Student: The target is an HTH arsR-type domain-containing protein from the FCB group, possibly just one domain of it.

Its sequence: MRSVEEQCRILKAIGHPYRMEIILGLKKDGCSVTAIQKKLGIPQPTISHHLMVLKNLGILRNRRVGKKICYCVEMEEIKEILKLLAGD

The starting antibody Fv: VH: QVQLQQPGAELVKPGASVKLSCKASGYSFYFLETNWVKQRPGQGLEWIGNILDDEFYPHYNEKFKNKATLTVDTSSSTAYMQLSSLTSDDSAVYYCANQERQVLYWGQGTLVTVSA VL: DIVMTQAAPSVPVTPGESVSISCRSSKSLVDSSGLTFLYWFLQRPGQSPQLLIYRASNRFSGVPDRFSGSGSGTAFTLRISRVEAEDVGVYYCLQMSTHIRTFGAGTKLELK

The predicted pose of the binder on its target:
């Protein structure tokens, strides 16, 4: 069970609009952040920062698939929160 | 739309420090990346650095990393830049500019005058 | 750091003329997404800068269509057709493709 402090860090991280759009885009498209970056209109250093925040909290995981790096939403609690927010 | 409020002027003595503020209103602060820009009279624009609102890890132009300190107070939607060890070379207008996605919104600037 | 060069420090112009302002970068500004983070601003006398063009060629809302941006990679142009007196000021390019952002030195548009 996560501490209250850990819970707050996770909720603060997903409360950022760019990070929420990243999470939603990865849930829909699966692997690559390029389309998400284009939609947000932000430079590579900026999206790399947000990906690092999400990865370091365990919300995302990356892995090599062939020659490219894929990101996916790993934390099941986040998936459930998104279902509740969408009314699913 | 974003509105940025900066104090109009600061008069300071050589060797002192000053903390400049940039208060954002009219939108959620979560979309803010605050950039700071220096302009000496009759000179061009120099990028000082930026700070994201939730990480407190600024990036600095190397020229300014020992001059400027960037911070954010998310509860008041205010970004700050502290300038230290002021000299006459620091006399300039200092702008904040907030990035929301692809757009950069500018404050009106603070005129800092360093005078004995 | 990426150096941004605006070779002309000033450009004299007669109202009604068309002018072009150049900006070159020391490295390509196209990032891995294919986007080019090159911006154009106008600073009128006594005012803060205002956005004209974002991502090399996109006109910001409310900017007259006589302003257009073009270019890619390392070479960029701001074109102003039918210059008006209100267009007087200093034009800056800015790159935002890297952590360290950099301005060009500016090009002053002056009436003859």
């Amino acid at each position: 069970m996560r501490s209250v402090e850990e819970q707050c860090r996770i909720l603060k991280a997903i409360g950022h609009p760019y990070r929420m759009e990243i999470i939603l885009g990865l849930k829909k498209d699966g692997c690559s952040v390029t389309a998400i970056q284009k939609k947000l209109g932000i430079p590579q250093p900026t999206i790399s920062h947000h990906l690092m925040v999400l990865k370091n909290l365990g919300i995302l995981r990356n892995r090599r698939v062939g020659k490219k790096i894929c990101y996916c939403v790993e934390m099941e609690e986040i998936k459930e929160i998104l279902k509740l927010l969408a009314g699913d | 739309q974003v509105q940025l409020q900066q104090p109009g002027a600061e008069l300071v003595k050589p060797g002192a420090s000053v903390k400049l503020s940039c208060k954002a209103s009219g939108y959620s602060f979560y979309f803010l990346e605050t950039n700071w820009v220096k302009q000496r009279p009759g000179q061009g624009l120099e990028w000082i650095g930026n700070i994201l609102d939730d990480e407190f890890y600024p990036h600095y132009n190397e020229k300014f990393k020992n001059k400027a300190t960037l911070t954010v107070d998310t509860s008041s939607s205010t970004a700050y830049m502290q300038l230290s060890s002021l000299t006459s070379d620091d006399s300039a207008v200092y702008y904040c500019a907030n990035q929301e996605r692809q757009v950069l919104y500018w404050g009106q600037g603070t005129l800092v005058t360093v005078s004995a | 750091d990426i150096v941004m060069t605006q070779a002309a420090p000033s450009v004299p112009v007669t109202p009604g003329e068309s002018v072009s302002i150049s900006c070159r970068s020391s490295k390509s500004l196209v990032d891995s997404s294919g986007l080019t983070f090159l911006y154009w601003f106008l600073q009128r006398p006594g005012q803060s800068p205002q956005l004209l063009i974002y991502r090399a060629s996109n006109r910001f809302s409310g900017v007259p269509d006589r302003f257009s941006g073009s270019g890619s990679g390392t070479a960029f142009t701001l074109r102003i057709s039918r210059v008006e007196a209100e267009d007087v000021g200093v034009y800056y390019c800015l790159q935002m493709s890297t952590h360290i952002r950099t301005f060009g030195a500016g090009t002053k548009l002056e009436l003859k």

Where is the site?

Tutor: It spans helical residues, including Pro17, Tyr18, Gln37, Leu40 and Gln44 to Thr46, as well as His49, with loop residues His16 and Gly41 to Pro43. Antibody residues carry a VH or VL label and are numbered sequentially along each chain; unlabelled residues are the target's. Every structure and binding effect here is computed, not measured.

Student: The first step combines VL Ser32→Gly and VL Phe37→Thr in CDR-L1 with VL His99→Lys in CDR-L3. What happens?

Tutor: Predicted binding is about unchanged, so the start remains the incumbent. VL Gly32 uses its backbone to keep a hydrogen bond to Gln44, and VL Lys99 still meets Pro45. The smaller threonine retains Pro43 but gives up Gly41 and Ile42, at no evident net cost.

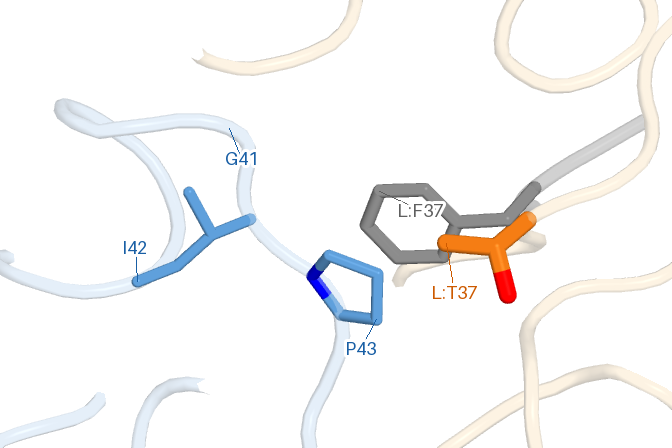
VL Phe37→Thr beside Gly41, Ile42 and Pro43, with the old side chain gray, the new one orange and target residues blue. Here and below, any dashes link polar atoms that lie close in one sampled model; only those that persist from model to model count as bonds in the text.

Student: What about VH Phe56→Tyr in CDR-H2?

Tutor: It is predicted to be tolerated, without displacing the incumbent. The phenylalanine has no steady contact, whereas tyrosine reaches His49 and Met52. Meanwhile VH Glu55 loses His49 and Val53, so the changes may cancel.

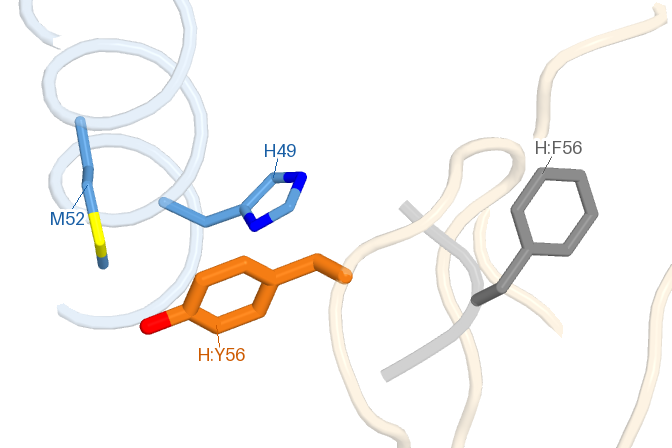
VH Phe56→Tyr near His49 and Met52, with the old binder laid onto the new pose.

Student: And VL Asp31→Gln in CDR-L1 with VL Arg101→Glu in CDR-L3?

Tutor: Computed binding holds level, and the incumbent stays. Glutamine reproduces the aspartate's hydrogen bonds to Gln37 and the Gln44 backbone, suggesting that a negative charge is unnecessary there. VL Arg101 only grazes Pro43 and Thr46, so little is lost when glutamate makes no steady contact.

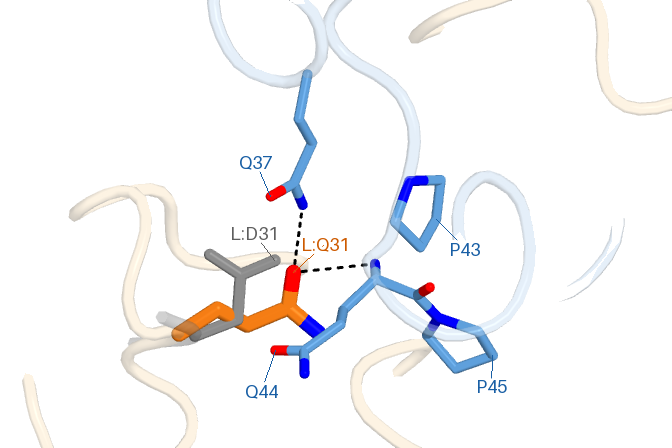
VL Asp31→Gln with Gln37, Pro43, Gln44 and Pro45.

Student: How about VH Tyr30→Leu in CDR-H1 with VL Leu35→Phe in CDR-L1?

Tutor: The pair is expected to leave affinity much the same and is not kept. VH Leu30 rests against Pro17 as the tyrosine does, and VL Phe35 takes over the contact with Lys38. Either size of hydrophobic side chain seems to serve here.

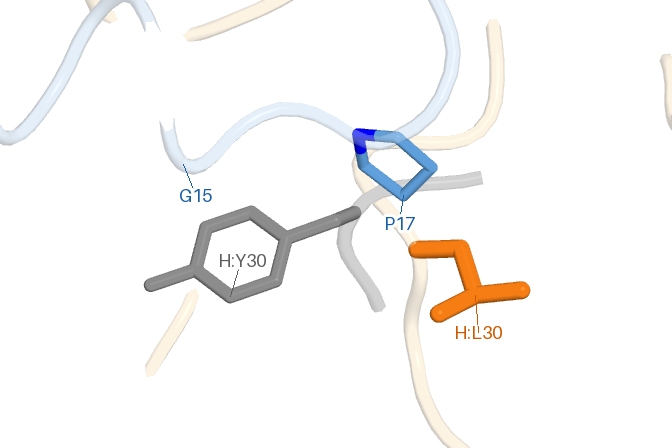
VH Tyr30→Leu beside Gly15 and Pro17.

Student: What comes of VH Arg101→Tyr in CDR-H3 with VL Ser97→Val in CDR-L3?

Tutor: Predicted binding is stronger, and this becomes the incumbent. VH Tyr101 keeps the backbone hydrogen bond and packing with Tyr18, and trades a salt bridge to Glu21 for contact with Leu40. A ring plausibly suits those hydrophobic neighbours. VL Val97 brushes Pro43 as well as the Pro45 that serine skims. Neither mutation can be credited alone.

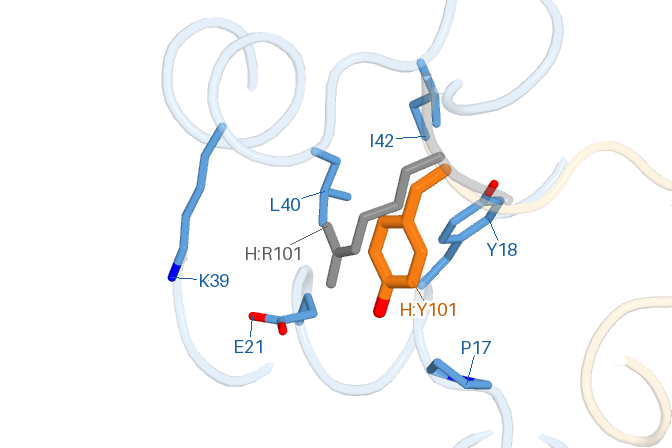
VH Arg101→Tyr among Tyr18, Glu21 and Leu40.

Student: What does VH Leu52→Tyr do in CDR-H2?

Tutor: Computed binding hardly moves, so the incumbent stands. Tyrosine keeps the leucine's contact with His49 and adds Thr46, while VH Asp53 gains His16 and VH Tyr57 gains Met52. Broader contact does not guarantee a predicted gain.

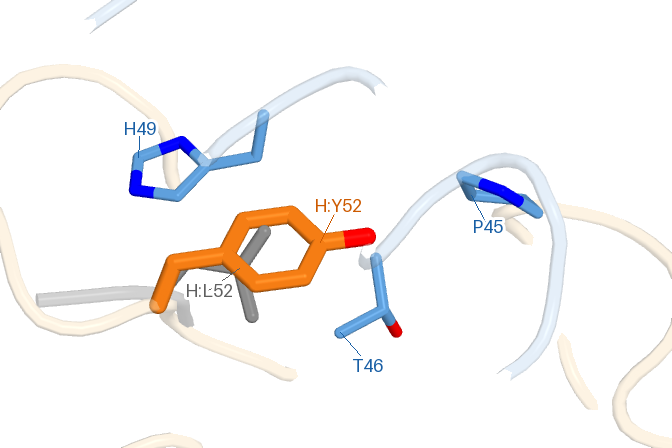
VH Leu52→Tyr with Pro45, Thr46 and His49.

Student: Suppose VH Leu52→Tyr comes with VL Met96→Leu and VL His99→Ala in CDR-L3?

Tutor: That design is predicted to bind more tightly, and all three mutations are carried forward. VH Tyr52 again spans Thr46 and His49. VL Leu96 skims Pro43 as methionine does, and the small VL Ala99 preserves the contact with Pro45. Since the tyrosine alone is neutral, the VL changes probably matter, by themselves or together with it, though the contacts do not show how.

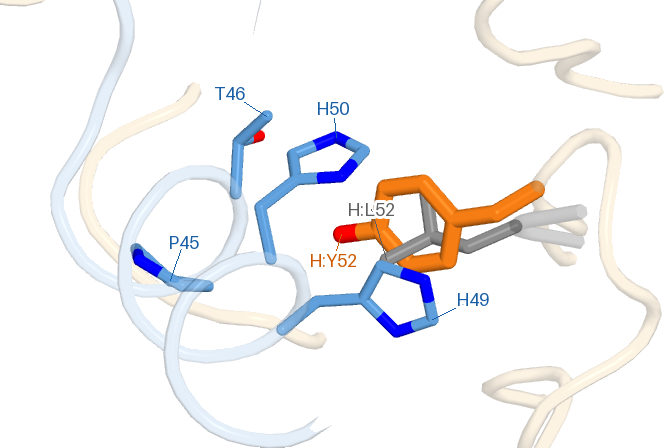
VH Leu52→Tyr with Pro45, Thr46, His49 and His50.

Student: And VH Leu32→Tyr in CDR-H1?

Tutor: This is expected to enhance affinity, giving a new incumbent. Leucine makes no steady contact, but tyrosine lies against His16, Pro17 and Tyr18. As the sole mutation it earns the credit, probably because its larger, flat side chain reaches a patch of rings that leucine misses.

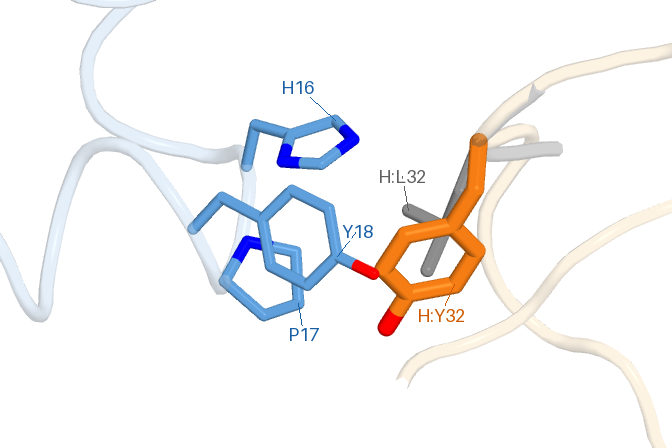
VH Leu32→Tyr against His16, Pro17 and Tyr18.

Student: What about VL Asp31→Ser?

Tutor: Computed binding goes down, so the aspartate stays. Serine loses the hydrogen bonds to Gln37 and the Gln44 backbone, and only grazes Gln37. Given that glutamine preserves them, serine is probably polar enough but too short.

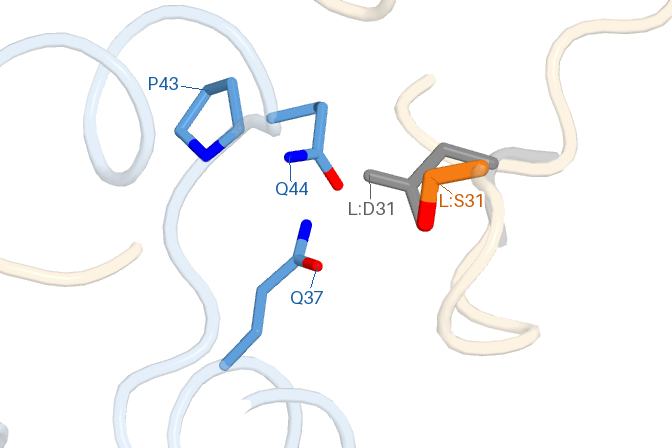
VL Asp31→Ser near Gln37, Pro43 and Gln44.

Student: And VL Asp31→Val with VL Ser33→Pro, both in CDR-L1?

Tutor: Predicted binding is much weaker, and the pair is dropped. Valine touches Gln44, but its side chain cannot hydrogen-bond. Proline gives up the serine's contact with Gln37, merely brushes Lys38 and may distort the loop. VH Glu33 gains a hydrogen bond to Thr46, evidently without compensating.

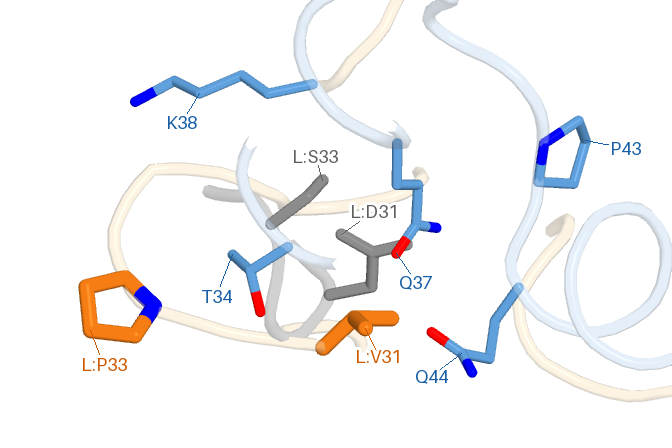
VL Asp31→Val and VL Ser33→Pro near Gln37, Lys38 and Gln44.

Student: How does VH Gln102→Lys in CDR-H3 fare with VL Leu35→Phe and VL Arg101→Tyr?

Tutor: The set is predicted to be severely damaging and is discarded. VL Phe35 keeps Lys38 but loses the leucine's contact with Gly41, and VL Ala99 leaves Pro45. Old and new side chains alike stay marginal at VH 102, near Leu40 and Gly41, and at VL 101, near Pro43 and Thr46. These small shifts hardly explain the drop, and VL Phe35 is tolerated in an earlier pairing.

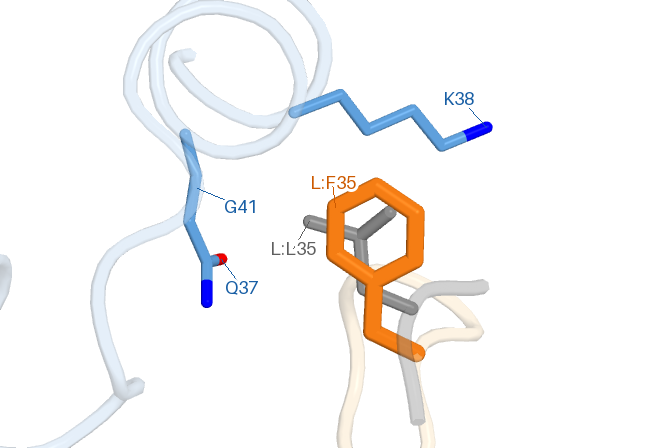
VL Leu35→Phe beside Gln37, Lys38 and Gly41.

Student: What about VH Asp53→Asn with VH Phe56→Val in CDR-H2?

Tutor: Computed binding falls sharply, so the incumbent holds. In it, VH Phe56 now rests against His49, and VH Asp53 lies lightly by Arg19 and His49. Neither replacement makes steady contact. CDR-H1 also shifts, with VH Tyr30 leaving Pro17 for Lys12 and Arg19, and VH Tyr32 losing His16. Removing the ring, or the negative charge near Arg19, could be responsible.

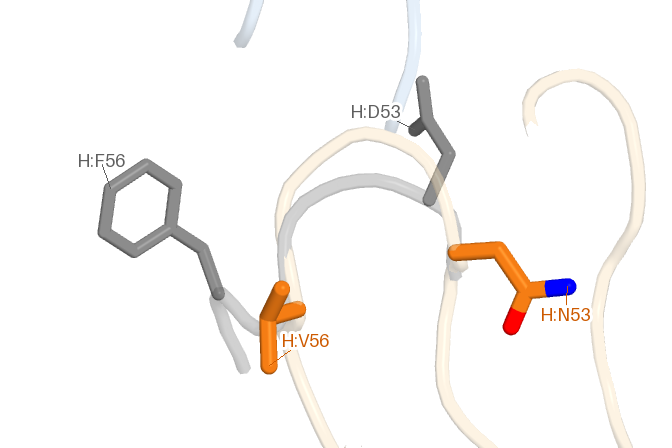
VH Phe56→Val and VH Asp53→Asn, with the old binder laid onto the new pose and no target residue close enough to draw.

Student: And VH Phe31→Arg in CDR-H1, together with VH Tyr101→Gln and VL Phe37→Trp?

Tutor: These are expected to reduce affinity and are not kept. VH Arg31 touches His16 but loses the backbone hydrogen bond to it. VH Gln101 retains the Tyr18 contacts, but hydrogen-bonds to the Leu40 backbone instead of packing against that residue. VL Trp37 still covers Gly41 to Pro43. VH Tyr32 loses His16 and Tyr18, which may contribute, though no single mutation can be blamed.

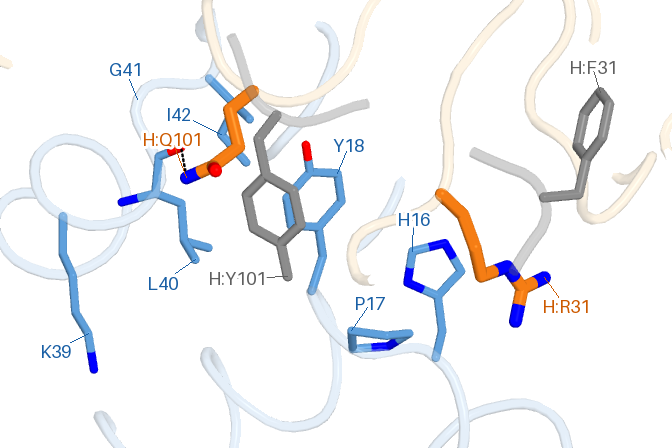
VH Tyr101→Gln and VH Phe31→Arg with His16, Pro17, Tyr18 and Leu40.

Student: What follows from VH Tyr30→Thr with VH Asp53→Pro?

Tutor: The design is predicted to bind more weakly, leaving the incumbent in place. Threonine loses Pro17, which both tyrosine and leucine reach, and proline loses the light contacts with Arg19 and His49. VH Tyr32 also slips off His16. VH Phe31 moves against His16 and Pro17, and VH Asp54 forms a salt bridge with Arg19, but apparently neither makes up the loss.

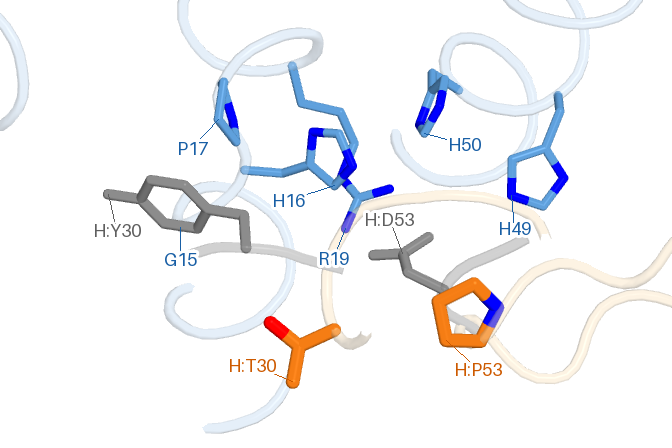
VH Asp53→Pro and VH Tyr30→Thr near Pro17, Arg19 and His49.

Student: How about VH Asp54→His in CDR-H2?

Tutor: It is predicted to be tolerated, with no gain to carry forward. The aspartate pairs with Arg19 in the starting design but has no steady contact in the incumbent, so there seems little to lose. Histidine picks up Val53.

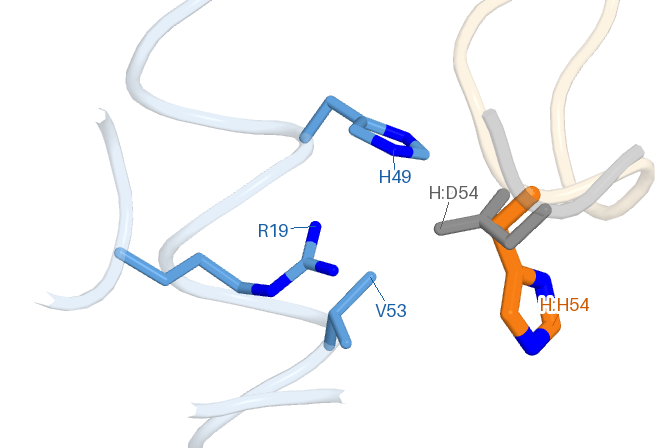
VH Asp54→His with Arg19, His49 and Val53.

Student: And VH Glu33→Gln in CDR-H1, with VL Ser32→Leu and VL Phe37→Met?

Tutor: Predicted binding is far weaker, and the set is dropped. In the incumbent, VH Glu33 skims Thr46, VL Ser32 hydrogen-bonds to Gln44, and VL Phe37 covers Gly41 to Pro43. The variant cannot be placed reliably on the target, so its contacts are unknown and the cause stays open.

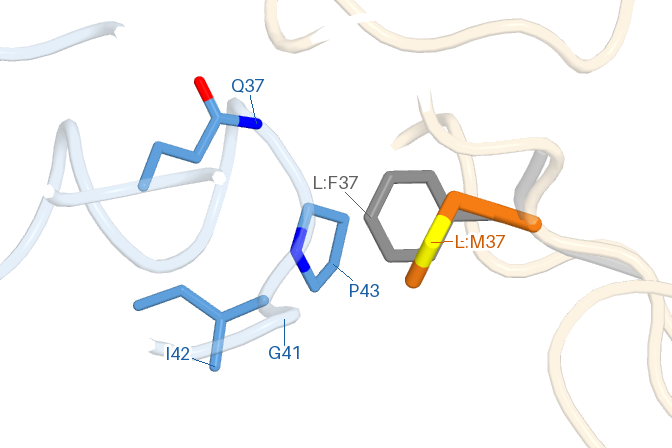
VL Phe37→Met near Gly41, Ile42 and Pro43, with the variant laid onto the earlier design's pose.

Student: What about VH Tyr30→Asp with VL Phe37→Leu and VL Leu96→Phe?

Tutor: This is expected to reduce affinity greatly, and the incumbent stays. VH Asp30 still meets Pro17, but puts a charge against a nonpolar ring. VL Leu37 keeps only Pro43, which the bulkier VL Phe96 now presses against, and VL Asp31 loses its hydrogen bond to the Gln44 backbone. Threonine at VL 37 sheds the same contacts in a tolerated set, so that loss alone is an unlikely explanation.

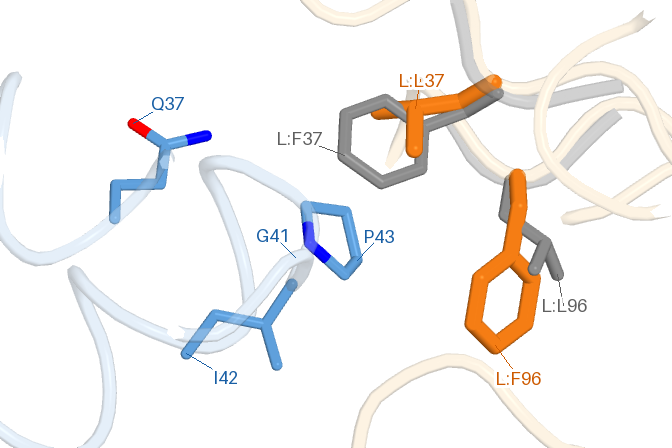
VL Phe37→Leu and VL Leu96→Phe with Gln37, Gly41, Ile42 and Pro43.

Student: Which design is best overall?

Tutor: The one combining VH Leu32→Tyr, VH Leu52→Tyr and VH Arg101→Tyr with VL Met96→Leu, VL Ser97→Val and VL His99→Ala. It is predicted to bind far more tightly than the start, and its modelled interface is confident.

Its sequence: VH: QVQLQQPGAELVKPGASVKLSCKASGYSFYFYETNWVKQRPGQGLEWIGNIYDDEFYPHYNEKFKNKATLTVDTSSSTAYMQLSSLTSDDSAVYYCANQEYQVLYWGQGTLVTVSA VL: DIVMTQAAPSVPVTPGESVSISCRSSKSLVDSSGLTFLYWFLQRPGQSPQLLIYRASNRFSGVPDRFSGSGSGTAFTLRISRVEAEDVGVYYCLQLVTAIRTFGAGTKLELK

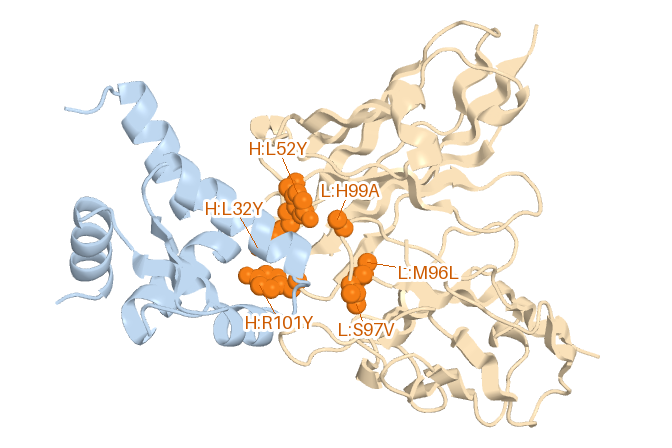
The final complex, with the target pale blue, the binder pale orange and side chains that differ from the start as orange spheres.

Student: So what does this target want from a binder?

Tutor: The predictions favor aromatic cover for His16, Pro17, Tyr18 and Leu40. Tyrosine at VH 32 has the clearest support, joined by VH Tyr101, the backbone of VH Phe31 and a sizeable hydrophobic residue at VH 30. Rings at VH 52 and VH 56 meet His49.

Around Gln37 and Gln44, they favor a side chain at VL 31 long and polar enough to hydrogen-bond to both, such as aspartate or glutamine, with small residues beside it. VL Leu35 and VL Phe37 cover Lys38 and Gly41 to Pro43, and alanine suffices against Pro45 at VL 99.

They disfavor serine or valine at VL 31. More tentatively, since these mutations come in groups, they argue against proline at VL 33, replacing VH Asp53, threonine or aspartate at VH 30, and removing the ring at VH 56.